# Side-chain replacements in a minibinder designed against asparaginyl-tRNA synthetase

The target was a gammaproteobacterial asparaginyl-tRNA synthetase, represented by a sequence that may cover only part of the enzyme: MSVVPVADVLQGRVAVDSEVTVRGWVRTRRDSKAGFSFLAVYDGSCFDPVQAVINNSLPNYNQEVLRLTTGCSVIVTGKVVLLRVRVKALRSRRPAWK

The starting design was a helical minibinder of 91 residues: SGLEIFYAILEGDLEKLKKELREEGEEMTIDAMRDVVEHAFESKSREFKERFLKILRRMAKEVNKGNYSEKIKKGFREGLKEAERKYRELQ

Predicted structure:
Amino acid sequence: MSVVPVADVLQGRVAVDSEVTVRGWVRTRRDSKAGFSFLAVYDGSCFDPVQAVINNSLPNYNQEVLRLTTGCSVIVTGKVVLLRVRVKALRSRRPAWK
Amino acid sequence: SGLEIFYAILEGDLEKLKKELREEGEEMTIDAMRDVVEHAFESKSREFKERFLKILRRMAKEVNKGNYSEKIKKGFREGLKEAERKYRELQ
């Protein structure tokens, strides 16, 4: 398990199915009626965010994931699949600006 | 789960899709299809979008041949129509 820049995930520099940690901030969150969320996470390593895909079965889904808004700081750990992070664990903090 | 259906469709993994369809409800499948189509066309790669359309055409054809409800078959047909529409709009 290693901390990687968002750019490395998006450029395909991380092996498929490898477990990585990405640290950054929430740009957007979009919730699917099919029971999962897309979380766009950026870290300043490049312009584009990486998509973190989070199943509603994640233990802190209701208490933490659904409360994430733009600017929240997050630490996301999961497998890289199709240039996305399939989330296994997430921790969040309040935005520093508050 | 809905996420497993989502990835089965996105990856073109027909056997995984068949397994998930036995276990999951019709509405979850249709919701996952809609999300896959929307998500796939957020990619900027023309090559990826073209590959995805080929995969989706194959999957819709196999679903239509299979022993699935008309609601599921319609969901895949409509998903394919929407994906083809999105691709044309990017020209």
């Amino acid at each position: 398990m290693s901390v990687v820049p968002v750019a490395d995930v998006l450029q395909g520099r991380v092996a498929v199915d490898s477990e990585v940690t990405v640290r950054g901030w929430v740009r957007t969150r979009r919730d699917s009626k099919a029971g999962f969320s897309f979380l766009a996470v950026y870290d300043g390593s490049c312009f584009d965010p990486v998509q973190a895909v989070i199943n509603n079965s994640l233990p802190n889904y209701n208490q933490e994931v659904l409360r994430l808004t733009t600017g929240c700081s997050v630490i996301v750990t999961g497998k890289v699949v199709l240039l996305r992070v399939r989330v296994k664990a997430l921790r969040s903090r309040r935005p520093a600006w508050k | 789960s809905g996420l497993e259906i989502f990835y089965a469709i996105l990856e073109g993994d027909l056997e995984k899709l068949k397994k998930e369809l036995r276990e999951e409800g019709e509405e979850m499948t249709i919701d996952a299809m809609r999300d896959v189509v929307e998500h796939a066309f957020e990619s900027k790669s023309r090559e990826f979008k073209e590959r995805f359309l080929k995969i989706l055409r194959r999957m819709a054809k196999e679903v239509n041949k299979g022993n699935y409800s008309e609601k599921i078959k319609k969901g895949f047909r409509e998903g394919l129509k929407e994906a083809e529409r999105k691709y044309r709009e990017l020209q």

The site lay mainly on the target's strands. It combined hydrophobic side chains (Phe36, Phe38, Val53 and Val81) with polar ones (Ser32, Gln51 and Asn55) and three arginines (Arg30, Arg84 and Arg86), while adjoining loops supplied residues such as Ala34, Leu82 and Leu83. The binder met this surface chiefly through helices 1 and 3.

All structures and binding outcomes were predictions drawn from modelled interfaces, not measurements. Each mutant was made from, and compared with, the best design up to that point, termed the reference.

## Glu11Asp

Glu11, in binder helix 1, rested against target Leu82 and was shortened to aspartate. Predicted binding was reduced, and the mutant could not be placed confidently on the target. Since the charge was preserved, the extra methylene of glutamate may have been needed to reach the leucine.

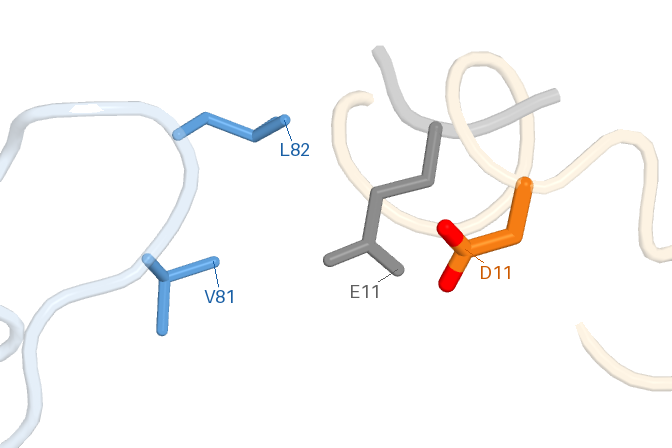
Glu11Asp laid onto the reference pose near target Val81 and Leu82, with the old side chain gray, the new one orange and target residues blue. These views use one predicted model apiece and draw its polar contacts as dashes; the discussion ignores those that don't recur across predictions.

## Glu4Phe

Phenylalanine replaced Glu4 of helix 1, which formed a salt bridge with target Arg86. This reduced predicted binding and left no reliable model of the complex. The loss of a charged partner for the arginine was a plausible cause, although the ring's bulk may also have contributed.

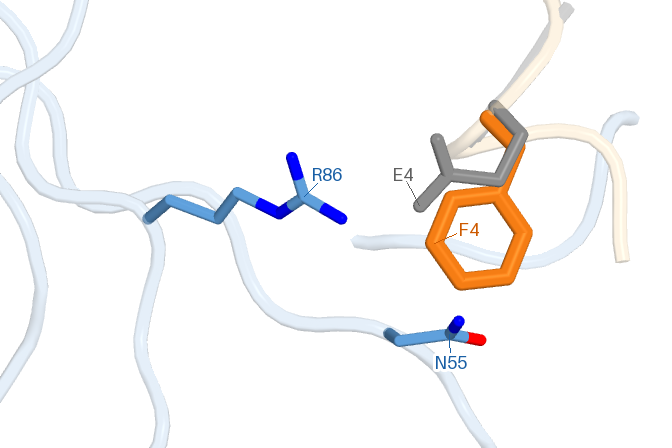
Glu4Phe beside target Asn55 and Arg86.

## Gly2Ala

Gly2 of helix 1, which only grazed target Ala34 and Phe36, was changed to alanine. The mutant had reduced predicted binding and an uncertain position on the target. Alanine usually suits helices better than glycine, so the result suggested a lack of room for even a methyl group.

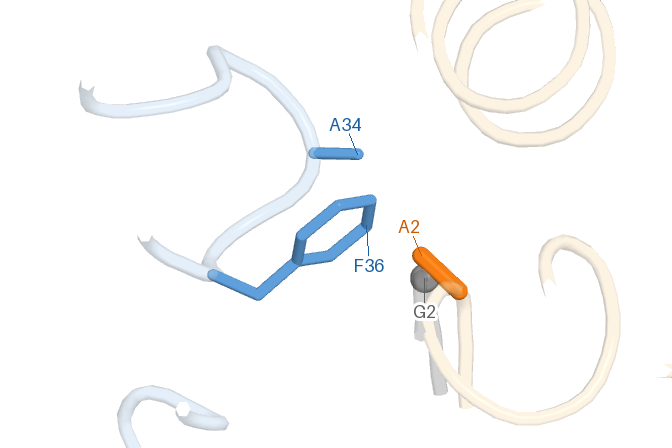
Gly2Ala with target Ala34 and Phe36.

## Gly2Glu

The same glycine, at the edge of target Ala34 and Phe36, was replaced by glutamate. Predicted binding was again reduced, with no dependable bound arrangement. That small nonpolar and larger charged side chains both fared poorly pointed to a need for glycine's size or backbone freedom.

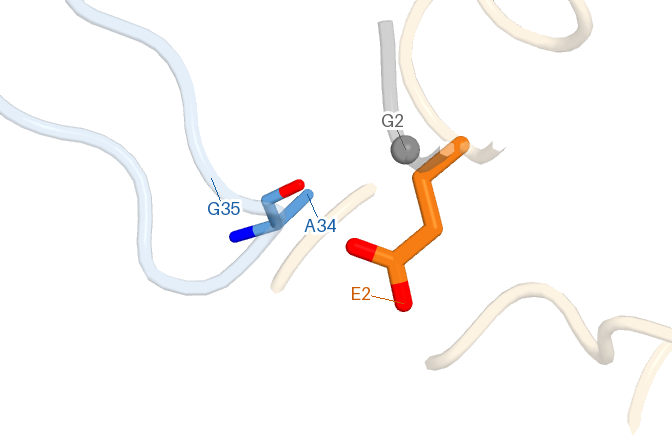
Gly2Glu with target Ala34 and Gly35.

## Lys16Asp

Lys16 of helix 2 held a positive charge near target Arg86, and aspartate reversed that charge. Predicted binding was essentially unchanged, so the reference kept lysine. Asp16 made no consistent target contact, although binder Glu42 gained a hydrogen bond to target Gln51 and binder Phe48 met target Leu83. The original repulsion probably cost little.

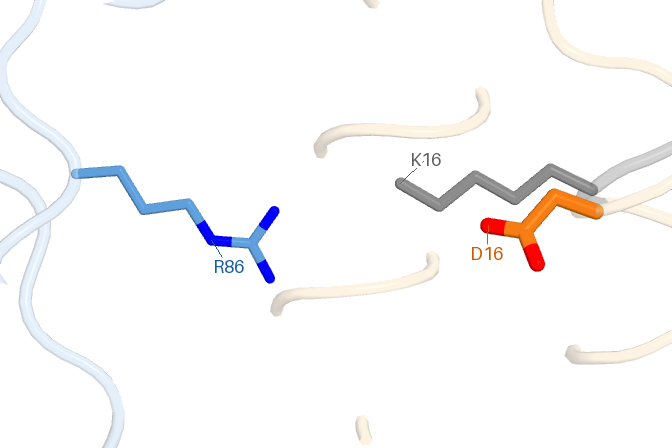
Lys16Asp and target Arg86.

## Glu11Trp

Binder Glu11, which lay against target Leu82, was exchanged for tryptophan. The replacement reduced predicted binding, and no trustworthy complex emerged. Together with the aspartate mutant, this suggested that glutamate's combination of length and polarity suited the position, despite its hydrophobic neighbour.

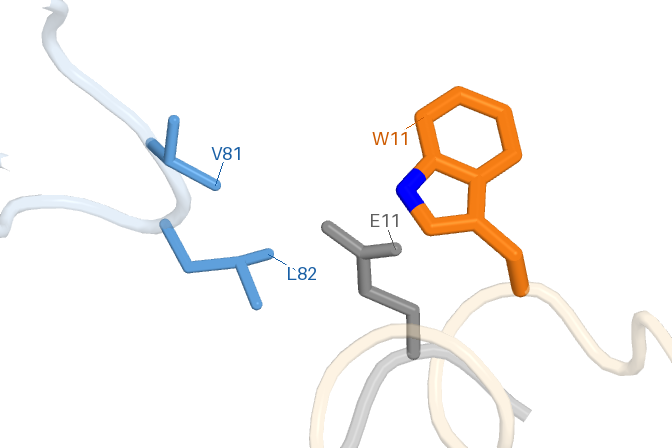
Glu11Trp laid onto the reference pose, with target Val81 and Leu82.

## Leu10Met

Leu10 of helix 1, in contact with target Leu82 and Arg84, was replaced by methionine. Predicted binding improved, and this mutant became the reference. Met10 retained only the Leu82 contact. Its flexible, unbranched chain may have fitted the leucine better or left more room for the arginine.

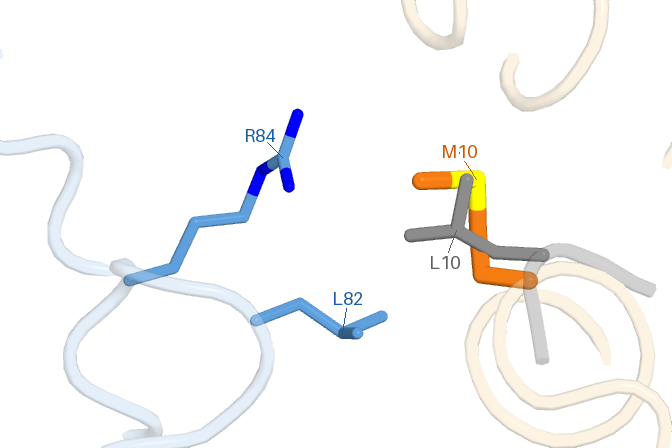
Leu10Met beside target Leu82 and Arg84.

## Leu3Ile

In helix 1, Leu3 sat against target Phe36, Val53 and Asn55 and was changed to its isomer, isoleucine. The change improved predicted binding and was carried forward. Ile3 touched the same residues, while binder Glu42 gained packing against target Gln51, and binder Phe48 against target Leu82 and Leu83. Branching closer to the backbone may have subtly reseated the binder.

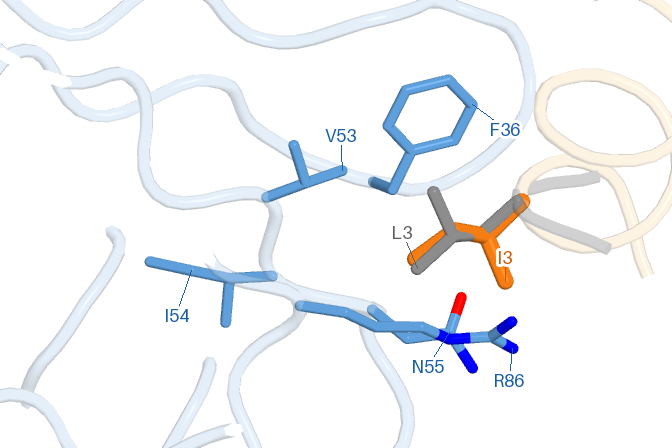
Leu3Ile among target Phe36, Val53, Ile54, Asn55 and Arg86.

## His39Phe

Phenylalanine took the place of His39 in helix 3, which contacted target Arg30 and Phe38 and shared a backbone hydrogen bond with target Arg84. Predicted binding was reduced. Phe39 preserved these interactions, but binder Glu42 lost its packing against target Gln51. A smaller, polar ring may have been easier to accommodate near two arginines.

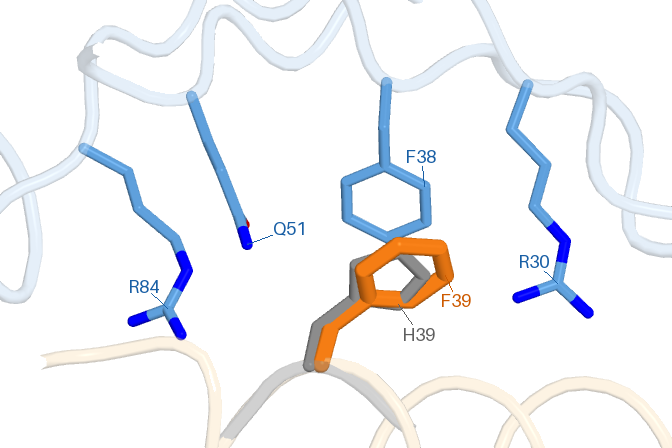
His39Phe with target Arg30, Phe38, Gln51 and Arg84.

## Phe6Tyr

Phe6 of helix 1 lay against target Phe36 and Phe38, and tyrosine added a hydroxyl to its ring. The result was reduced predicted binding. Tyr6 kept both aromatic partners, reached target Val53 and hydrogen-bonded to target Arg84. However, binder Asp35 lost its packing against the two phenylalanines, as did binder Glu42 against target Gln51. Accommodating the hydroxyl apparently cost more than the new bond returned.

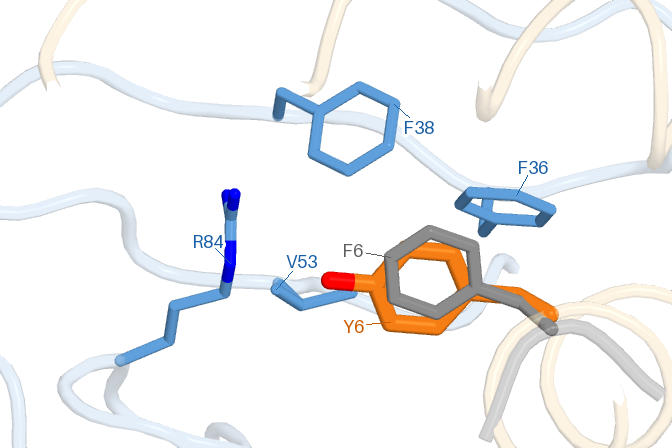
Phe6Tyr among target Phe36, Phe38, Val53 and Arg84.

## Glu47Arg

Glu47 of helix 4, which had no persistent contact with the target, was changed to arginine. Predicted binding stayed about the same, and the replacement was not retained. Arg47 also found no partner, so the position was probably too remote for its charge to matter.

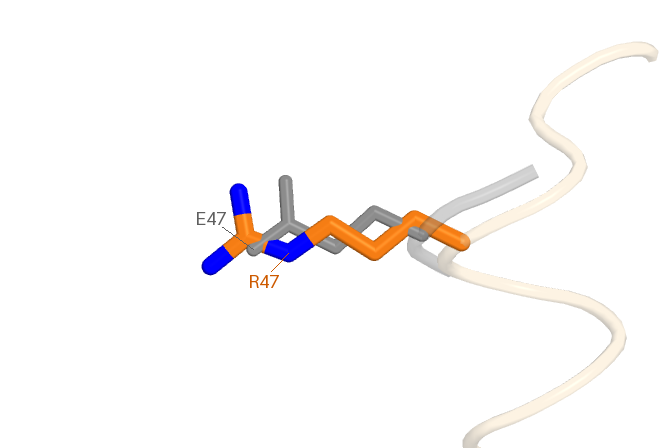
Glu47Arg, with no target residue near enough to be drawn.

## Glu42Leu

Leucine replaced the binder's loop residue Glu42, which both touched and hydrogen-bonded to target Gln51. This left predicted binding effectively unchanged, and the reference kept glutamate. Leu42 still lay against Gln51, suggesting that the hydrogen bond was dispensable here or was offset by nonpolar contact.

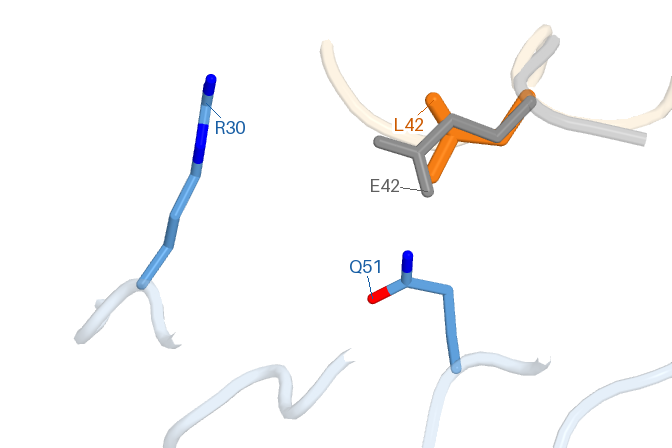
Glu42Leu beside target Arg30 and Gln51.

## Phe48Leu

Phe48 of helix 4, which contacted target Leu82 and Leu83, was replaced by leucine. With improved predicted binding, the mutant became the new reference. Leu48 touched only Leu83, and binder Glu38 gained a salt bridge with target Arg30. The smaller side chain may have let the binder settle more comfortably against the target loop.

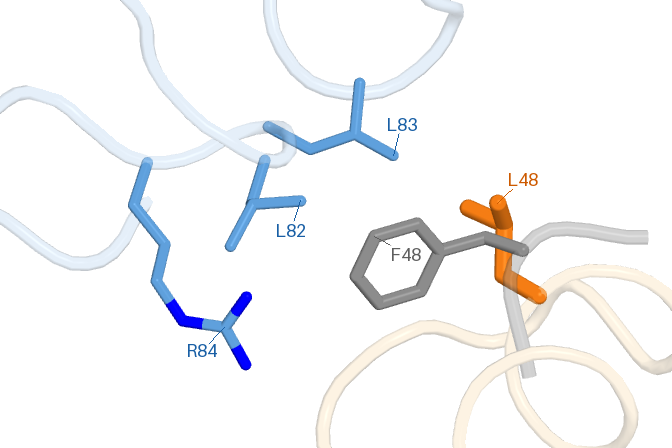
Phe48Leu with target Leu82, Leu83 and Arg84.

## His39Phe in the Leu48 background

Binder His39, now touching target Phe38 and sharing a backbone hydrogen bond with target Arg84, was again changed to phenylalanine. Once more, predicted binding was reduced. Phe39 kept those contacts and added target Arg30, but packing between binder Glu42 and target Gln51 was lost as before. The recurrence suggested that the larger ring disturbed the nearby binder loop.

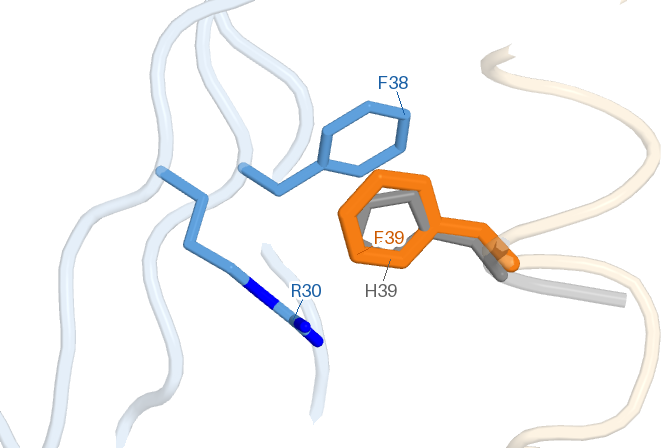
His39Phe beside target Arg30 and Phe38.

## Ile3Leu

Binder Ile3, lying against target Phe36, Val53 and Asn55, was returned to leucine. The reversal reduced predicted binding, so isoleucine stayed. Leu3 had the same neighbours, but the salt bridge from binder Glu38 to target Arg30 disappeared. Both directions of the exchange thus favored isoleucine, perhaps through its effect on the seating of the whole binder.

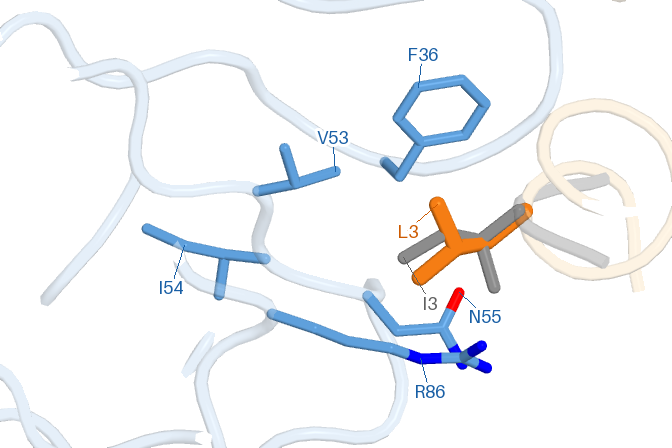
Ile3Leu among target Phe36, Val53, Ile54, Asn55 and Arg86.

## Asp35Leu

Asp35 of helix 3 hydrogen-bonded to target Ser32 and lay against target Phe36 and Phe38. It was replaced by leucine, which is similarly branched but nonpolar. Predicted binding was greatly reduced, and the binder could no longer be positioned with confidence. The carboxylate probably served as a polar anchor for which hydrophobic contact could not substitute.

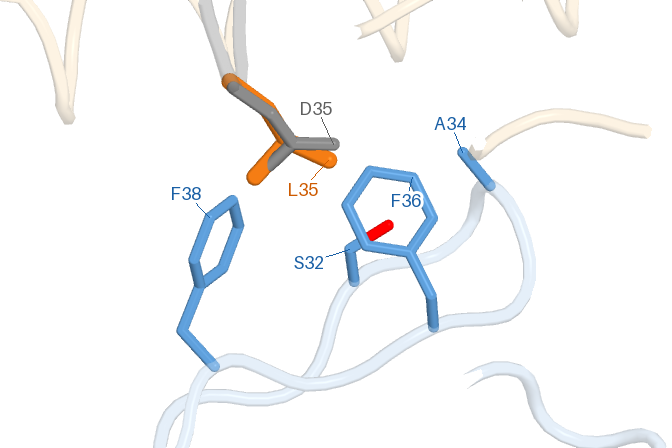
Asp35Leu with target Ser32, Ala34, Phe36 and Phe38.

## Glu38Tyr

Tyrosine replaced Glu38 of helix 3, which rested against target Arg30 and formed a salt bridge with it. Predicted binding was improved, and the replacement joined the reference. Tyr38 stayed against Arg30, which gained a salt bridge with binder Asp35 and a hydrogen bond with binder His39. Aromatic rings pair well with guanidinium groups, and this one may have steered the arginine toward those partners.

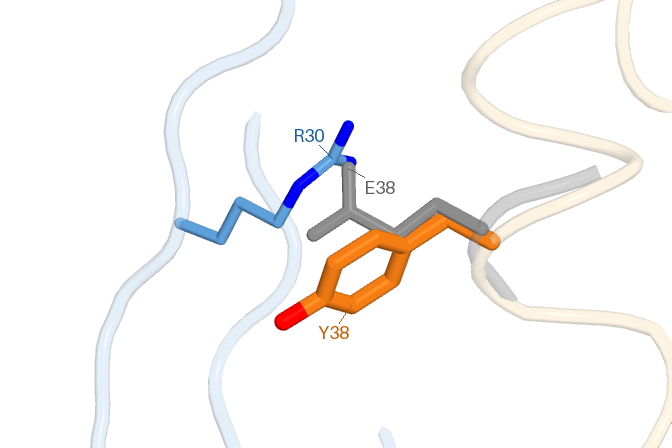
Glu38Tyr and target Arg30.

## Glu42His

Binder Glu42, which now formed a salt bridge with target Arg84 as well as touching and hydrogen-bonding to target Gln51, was changed to histidine. Predicted binding was sharply reduced. His42 contacted target Val50 and Gln51 and hydrogen-bonded to the backbone of target Pro49, but the salt bridge was gone. Leucine had been tolerated in a reference lacking that bridge, so either the charge had become important or the ring fitted poorly.

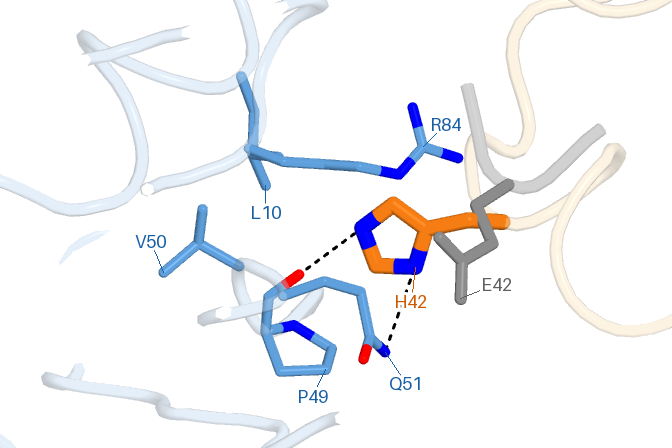
Glu42His with target Leu10, Pro49, Val50, Gln51 and Arg84.

## Leu3Ile/Leu10Met/Glu38Tyr/Phe48Leu

The best design overall combined these four replacements. Its interface was confidently modelled, and its predicted binding was greatly improved over that of the starting design.

Its sequence was: SGIEIFYAIMEGDLEKLKKELREEGEEMTIDAMRDVVYHAFESKSRELKERFLKILRRMAKEVNKGNYSEKIKKGFREGLKEAERKYRELQ

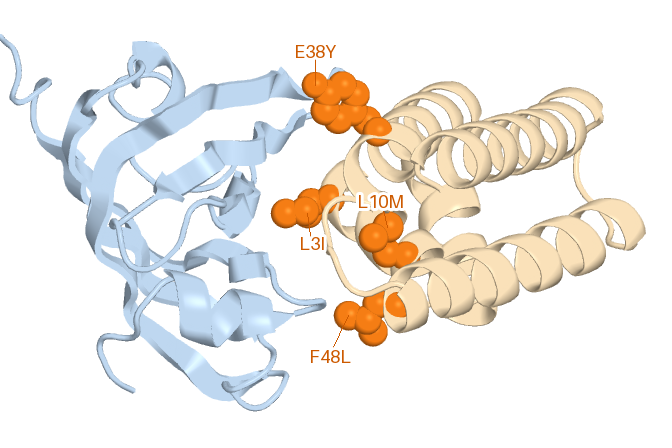
The whole final complex, with the target pale blue, the binder pale orange and the side chains that differ from the start as orange spheres.

On binder helix 1, the predictions favored hydrophobic side chains of particular shapes: isoleucine at position 3 against target Phe36 and Val53, phenylalanine at 6 against target Phe36 and Phe38, and methionine at 10 against target Leu82. Binder Tyr7 covered target Val81, Leu82 and Arg86 but was never varied. On helix 4, leucine was preferred to phenylalanine at position 48, beside target Leu83.

Around the target's arginines, the predictions favored acidic or polar aromatic partners. Binder Glu4 paired with target Arg86 and binder Glu42 with target Arg84, while binder Asp35, Tyr38 and His39 together engaged target Arg30. Asp35, which also bonded to target Ser32, appeared especially important. Charge reversals at binder positions 16 and 47 offered no evident gain.

The binder changes to avoid, on these predictions, were adding a side chain at Gly2, shortening or enlarging Glu11, adding a hydroxyl to Phe6, placing histidine at 42, and exchanging Glu4, Asp35 or His39 for nonpolar residues.